Q: What is the target?

A: It is a COX assembly mitochondrial protein from a protostome animal. The site is largely helical, with exposed phenylalanines flanked by charged residues.

Q: Here is the target sequence: MTESANTSKYADTTKGPLGLGDPNDTSLRKVELNVKIPQKMRDKARTEKCVELVKAFEECVRNNKFLFFMNCRAENKLMQECQGKWWNDEEFRKECTKEYLEERAEYRRTGITVIPNKLHR

And here is the starting binder, a nanobody: QVQLVESGGGMVQPGGSLRLSCAASGFTFSLYDMSWVRRAPGKGPEWVSYINPAYGDRIYADSVKGRFTISRDNAKNTLYLQMNSLKPEDTALYYCARVDMDHIEPSMYWGQGTQVTVSS

Structure prediction before any mutation:
């Protein structure tokens, strides 16, 4: 039969070099938009944007132990305000999306998942 | 009415594992910070672990870090504590606690606890 068996340009059909998907595709599935990228945003806000406030809250909890819920309210508030600021930052969302797509492209090229904890590279 | 019901305690040998569960009802579980607290015989309460509902913070007391993992399932209104490499000093009554730090009057509400006994 025919060339009409070709994939539609509206179908998100990808194969890539290892059958894992097209590394150059920039489209996003619902699970990527609603779960994976939000998870990356939360992780990066915690580890890169709000690091000192997160550490201050964690240290406060460890130092105050059982009484942390009374004594660490200020630290908790500052940490939550910072995390909320970045959660609502559209430029940050775009950066996390870009980084997610780069990691996905590398996985599709190599079959190797990017290591979450960054080392010297 | 707020209710927290802990379960999963028991007797275990040193080096063993247990998984504690806490069934929550009477409040919107997904909006609250949660904690595990324990009380060994003759001692005051000791904070064990903390988890927030939104931003993924999980914090552990130094005495349990690397051995215990706190988690939550908001769809099931359930808090968990996976306890590995258990030691005799982990013997205690373990409480699930709802924590409110944003309230004008901060509070901690806890259940009746579940007993964990690690044989020495």
């Amino acid at each position: 039969m025919t060339e009409s068996a070709n994939t539609s340009k509206y179908a998100d059909t990808t194969k890539g070099p290892l059958g894992l998907g097209d590394p150059n595709d920039t489209s996003l599935r619902k699970v990527e938009l609603n779960v994976k990228i939000p998870q990356k945003m939360r992780d990066k806000a915690r580890t890169e944007k709000c690091v000192e406030l997160v550490k201050a809250f964690e240290e406060c909890v460890r130092n105050n132990k059982f009484l942390f819920f009374m004594n660490c309210r200020a630290e908790n508030k500052l940490m939550q305000e910072c995390q909320g600021k970045w959660w609502n930052d559209e430029e940050f969302r775009k950066e996390c999306t870009k980084e997610y797509l780069e990691e996905r492209a590398e996985y599709r090229r190599t079959g190797i998942t990017v290591i979450p904890n960054k080392l010297h590279r | 009415q707020v209710q927290l019901v802990e379960s999963g305690g028991g007797m275990v040998q040193p080096g063993g594992s247990l998984r504690l569960s806490c069934a929550a009802s009477g409040f919107t579980f997904s909006l609250y910070d949660m904690s595990w607290v324990r009380r060994a015989p003759g001692k005051g309460p000791e904070w064990v672990s903390y988890i927030n509902p939104a931003y993924g913070d999980r914090i552990y007391a130094d005495s349990v870090k690397g051995r215990f993992t706190i988690s939550r399932d908001n769809a099931k209104n359930t808090l968990y504590l996976q306890m590995n490499s258990l030691k005799p000093e982990d013997t205690a009554l373990y409480y699930c606690a709802r924590v409110d730090m944003d309230h004008i009057e901060p509070s901690m509400y806890w259940g009746q606890g579940t007993q964990v006994t690690v044989s020495s």

How do they meet?

A: The binder's framework and CDR3 cover target Phe66, Phe68 and Phe69, while CDR2 reaches target Phe57 and Arg46. Numbering runs sequentially along each chain, without an antibody scheme. All structures here, and all gains, losses and ties, are computed rather than measured.

Q: Binder Arg58 in CDR2 has no stable contact, while Pro106 in CDR3 rests against target Phe69, Met70 and Arg73. Hypothetically, would arginine 58 to glutamate plus proline 106 to tyrosine make binding worse or better?

A: Worse, by prediction. The variant has no reliable pose. Losing proline's compact fit may matter, but either replacement could be responsible.

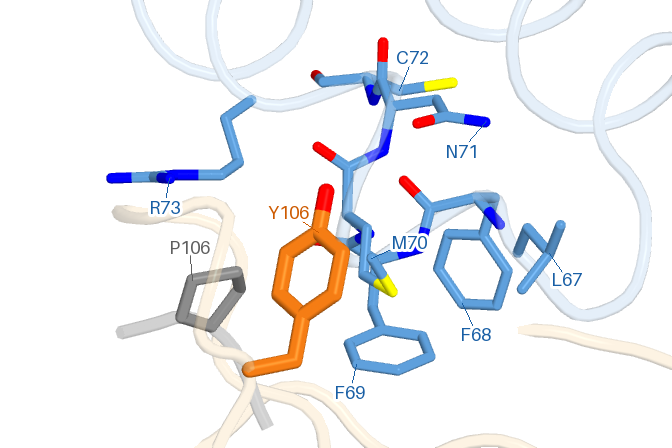
Proline 106 to tyrosine, overlaid on the earlier pose near target Phe69, Met70 and Arg73, with the old side chain gray, the new orange and the target blue. Here and below, any dashes link polar atoms that lie close in one sampled model; some don't hold up in repeat predictions, and the text doesn't count them.

Q: Binder Ser35 in CDR1 grazes target Phe68. What would you expect from serine 35 to methionine?

A: Expect weaker binding, likely. The binder's placement becomes uncertain, perhaps because there is little room for a longer side chain beside that ring.

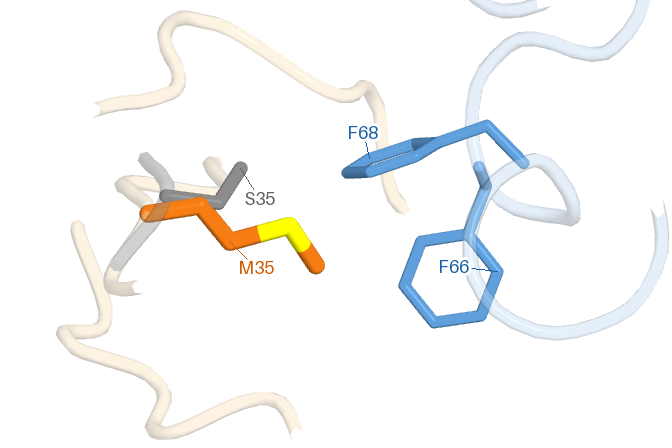
Serine 35 to methionine, beside target Phe66 and Phe68.

Q: Binder Asp102 in CDR3 has no consistent partner. What does aspartate 102 to glutamate do to affinity?

A: Nothing meaningful; predicted affinity holds steady. Glu102 brushes target Arg73 and Asn76, and binder Asp57 stops packing against target Arg46. Keeping the same charge at the periphery probably changes little. The starting design remains the incumbent, the best so far.

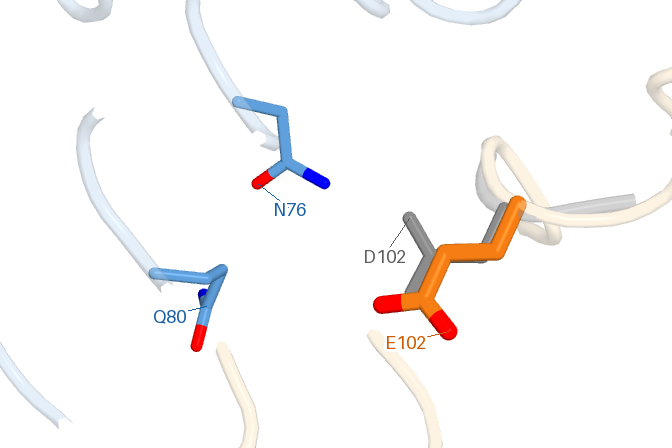
Aspartate 102 to glutamate, near target Asn76 and Gln80.

Q: Binder Val99 in CDR3 sits against target Phe68 and Phe69. Would the valine 99 to tryptophan variant bind less well than the incumbent?

A: Yes, far less well, as modelled. No dependable pose emerges. The large indole ring probably cannot fit where valine does.

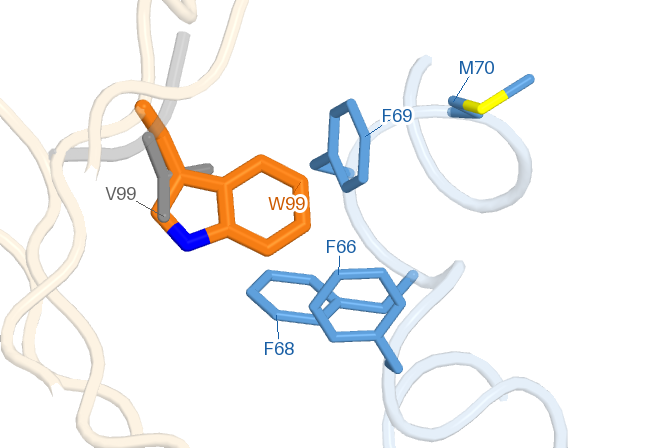
Valine 99 to tryptophan, overlaid on the earlier pose beside target Phe68 and Phe69.

Q: Along CDR3 from Val99 and its phenylalanine contacts, binder Ile104 makes a backbone hydrogen bond to target Arg73. Would valine 99 to proline plus isoleucine 104 to glutamate make binding worse or better?

A: Far worse, by prediction, with no trustworthy pose. Proline could distort the base of the loop, though this variant alone cannot separate the replacements.

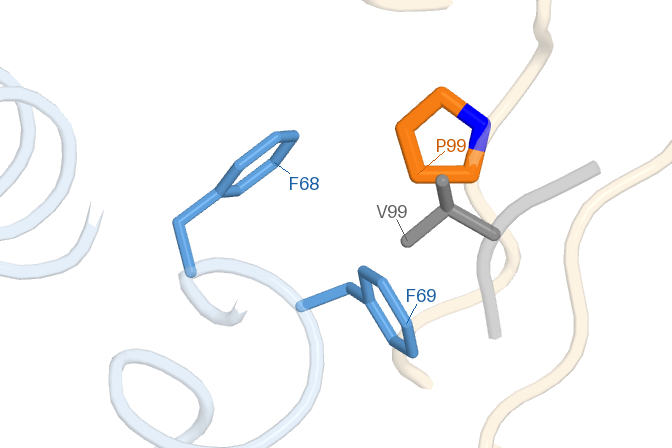
Valine 99 to proline, beside target Phe68 and Phe69.

Q: Binder Asp100 and Ser107, both in CDR3, skim target Phe69. What would you expect from aspartate 100 to glutamate with serine 107 to proline?

A: Expect much weaker binding. The complex is too uncertain to read contacts from. Either residue might help shape the loop despite touching the target so lightly.

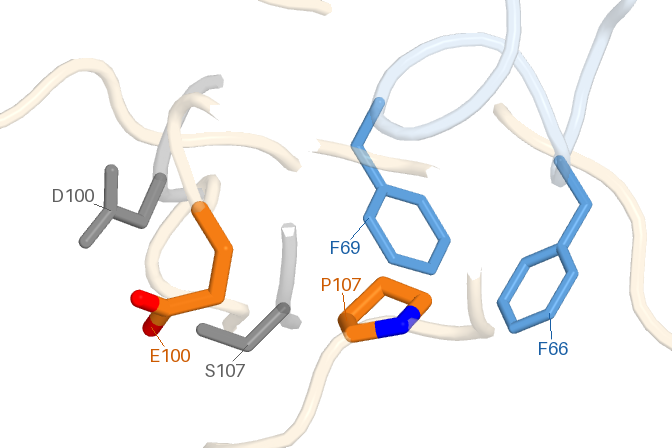
Aspartate 100 to glutamate and serine 107 to proline, overlaid on the earlier pose near target Phe66 and Phe69.

Q: Return to binder Ile104 and its backbone bond to target Arg73. What does isoleucine 104 to glutamate alone do to affinity?

A: It raises predicted affinity, and this variant becomes the incumbent. Glu104 only grazes target Arg73, without the hydrogen bond, and binder Asp57 loses its packing against target Arg46, so the contacts do not explain the gain. An acid near arginine may simply be more comfortable than an exposed hydrophobic group. The result also points to Pro99 as the problem in the earlier pairing.

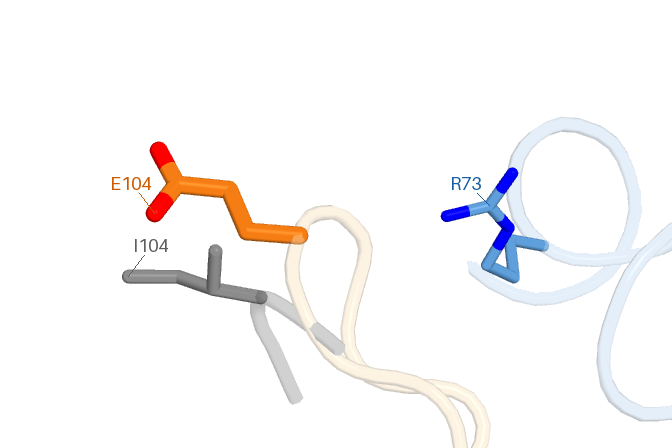
Isoleucine 104 to glutamate, beside target Arg73.

Q: Binder Met101 in CDR3 nestles among target Phe57, Phe68, Phe69 and Asn76. Would the methionine 101 to isoleucine variant bind less well than the incumbent?

A: Yes, less well, as computed. Ile101 gains packing and a backbone hydrogen bond with target Arg73 but loses target Phe68. Methionine's longer, flexible chain probably reaches into this aromatic cluster better than a branched one.

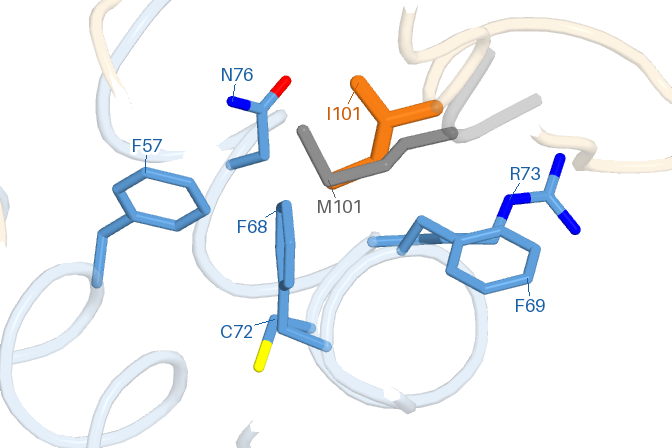
Methionine 101 to isoleucine, among target Phe57, Phe68, Phe69, Arg73 and Asn76.

Q: Binder Ile59 in CDR2 lies against target Phe57, Glu58, Val61 and Arg62, while binder Ser107 skims target Phe69. Would isoleucine 59 to valine plus serine 107 to arginine make binding worse or better?

A: Worse, by prediction. Val59 no longer reaches target Phe57, and Arg107 still only skims target Phe69. Binder Met108 loses target Phe66, although binder Glu104 gains a backbone bond to target Arg73. Reduced packing on the rings is a plausible cause, but neither replacement is isolated.

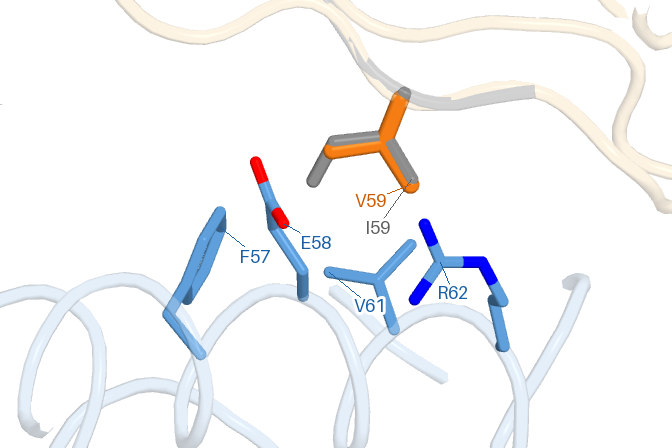
Isoleucine 59 to valine, against target Phe57, Glu58, Val61 and Arg62.

Q: Binder Gly56 in CDR2 just reaches target Arg46. What would you expect from glycine 56 to aspartate?

A: Expect stronger binding, probably, so Asp56 joins Glu104 in the incumbent. It packs against target Arg46, as binder Asp57 now does again. Binder Ser35 settles against target Phe68, while binder Tyr55 leaves target Gln83. Contact with the positive arginine seems to outweigh any repulsion from nearby target Asp43.

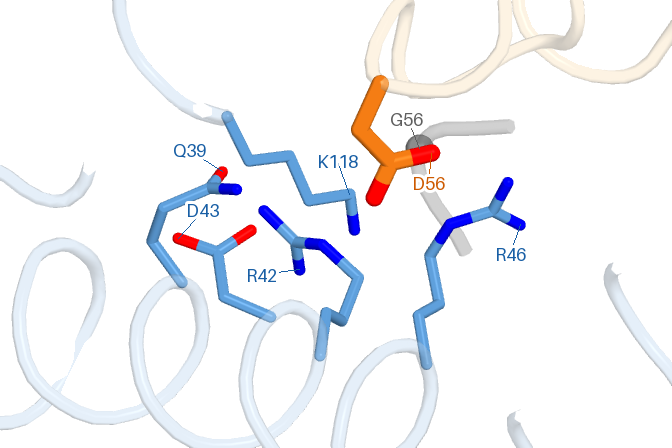
Glycine 56 to aspartate, near target Arg42, Asp43 and Arg46.

Q: With binder Ser35 now resting on target Phe68, what does serine 35 to glutamate do to affinity?

A: It lowers predicted affinity sharply, leaving no credible pose. As with methionine, crowding is a likely cause, and burying a charge beside the ring could add to the cost.

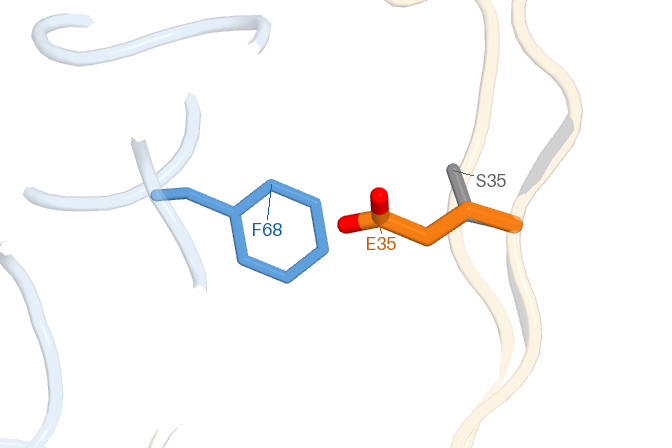
Serine 35 to glutamate, overlaid on the earlier pose beside target Phe68.

Q: In CDR2, binder Tyr55 now lacks a steady partner. Binder Asp57 forms a salt bridge with target Arg46 and packs against both it and the like-charged target Glu58. Would tyrosine 55 to glycine with aspartate 57 to isoleucine bind less well than the incumbent?

A: No, it is predicted to bind better, and both replacements carry forward. Gly55 makes no stable contact. Ile57 lies against target Arg46 and Met79, and binder Met101 adds packing with target Arg73. Nonpolar contact and relief from repulsion may repay the lost salt bridge, but glycine's flexibility could also contribute.

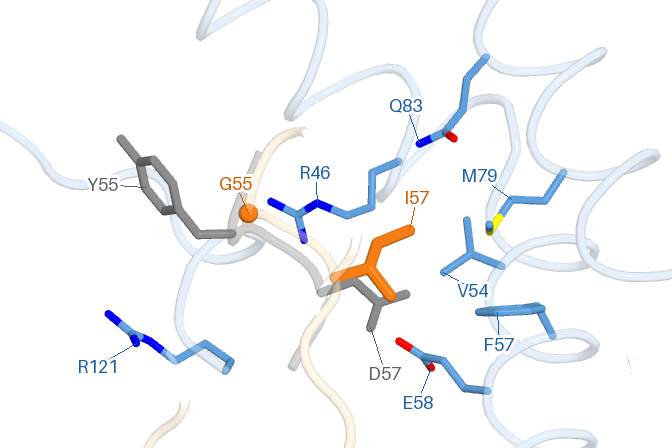
Tyrosine 55 to glycine and aspartate 57 to isoleucine, near target Arg46, Glu58, Met79 and Gln83.

Q: Binder Asp33 in CDR1 lightly touches target Asn76. Would aspartate 33 to serine make binding worse or better?

A: Neither, by prediction, so the incumbent stays. Ser33 has no lasting contact, binder Ser35 loses its packing with target Phe68, and binder Val99 with target Phe69. The aspartate apparently contributes little.

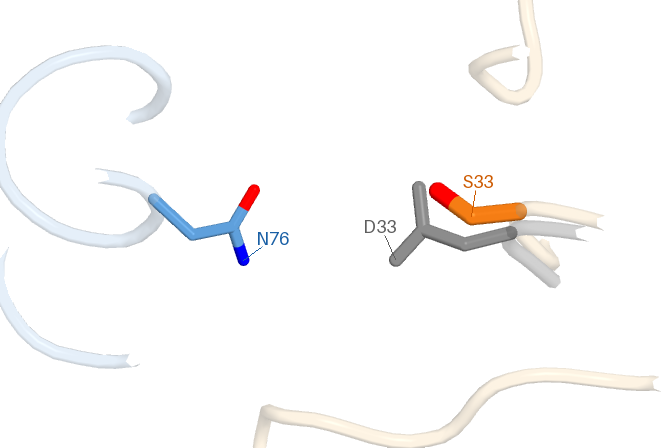
Aspartate 33 to serine, near target Asn76.

Q: Binder Tyr50 in CDR2 presses against target Phe57 and Phe68. What would you expect from tyrosine 50 to arginine?

A: Expect far weaker binding. The binder cannot be placed with confidence. Trading an aromatic ring for a charged chain probably suits these nonpolar neighbours poorly.

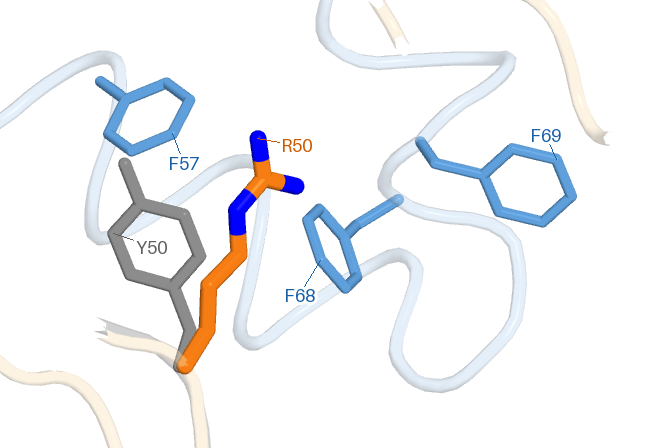
Tyrosine 50 to arginine, overlaid on the earlier pose beside target Phe57, Phe68 and Phe69.

Q: Starting from those same ring contacts, what does tyrosine 50 to phenylalanine do to affinity?

A: Predicted affinity holds steady, and the incumbent keeps tyrosine. Phe50 still meets target Phe57 and Phe68, though binder Val99 loses its packing with target Phe69. This suggests that the ring matters and the hydroxyl is dispensable.

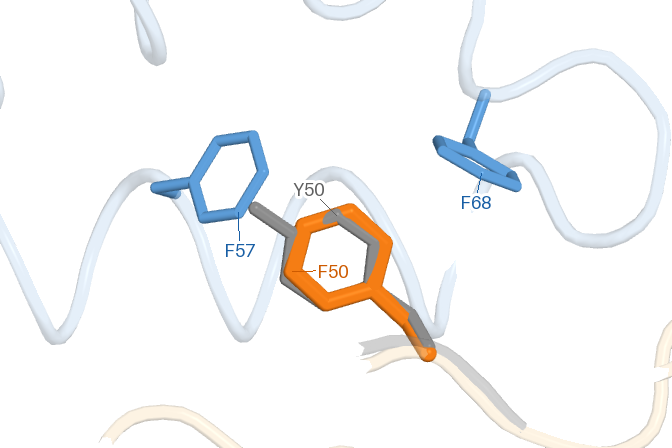
Tyrosine 50 to phenylalanine, beside target Phe57 and Phe68.

Q: Which design comes out best overall?

A: The one combining tyrosine 55 to glycine, glycine 56 to aspartate, aspartate 57 to isoleucine and isoleucine 104 to glutamate. It is predicted to bind far better than the start, with a confidently modelled interface.

Its sequence is: QVQLVESGGGMVQPGGSLRLSCAASGFTFSLYDMSWVRRAPGKGPEWVSYINPAGDIRIYADSVKGRFTISRDNAKNTLYLQMNSLKPEDTALYYCARVDMDHEEPSMYWGQGTQVTVSS

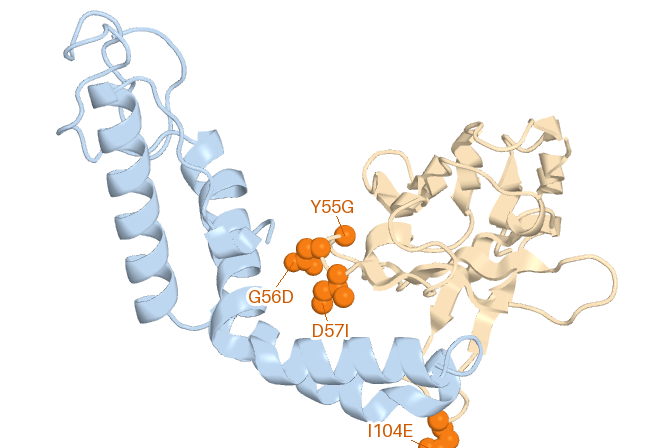
The whole final complex, with the target pale blue, the binder pale orange and side chains that differ from the start as orange spheres.

Q: What does this target want from a binder?

A: The predictions favor a closely fitted nonpolar surface over the target's phenylalanines. Binder Val37, Pro45, Trp47 and Trp110 surround target Phe66, while binder Pro106 and Met108 cover target Phe69. Within this patch, the preferred binder residues are an aromatic at 50, a small serine at 35, valine at 99, methionine at 101 and, less certainly, isoleucine at 59.

At the edges, they favor acids near the target's arginines. Binder Asp56 forms a salt bridge and a backbone hydrogen bond with target Arg46 in the best design, and glutamate suits binder position 104, near target Arg73. Isoleucine at binder position 57 is favored together with glycine at 55.

They argue against longer side chains at binder position 35, bulk or proline at 99, isoleucine at 101, and charges pushed against the target's rings from 35 or 50. Replacements at binder positions 58, 100, 106 and 107 deserve caution, though that evidence comes only from paired changes.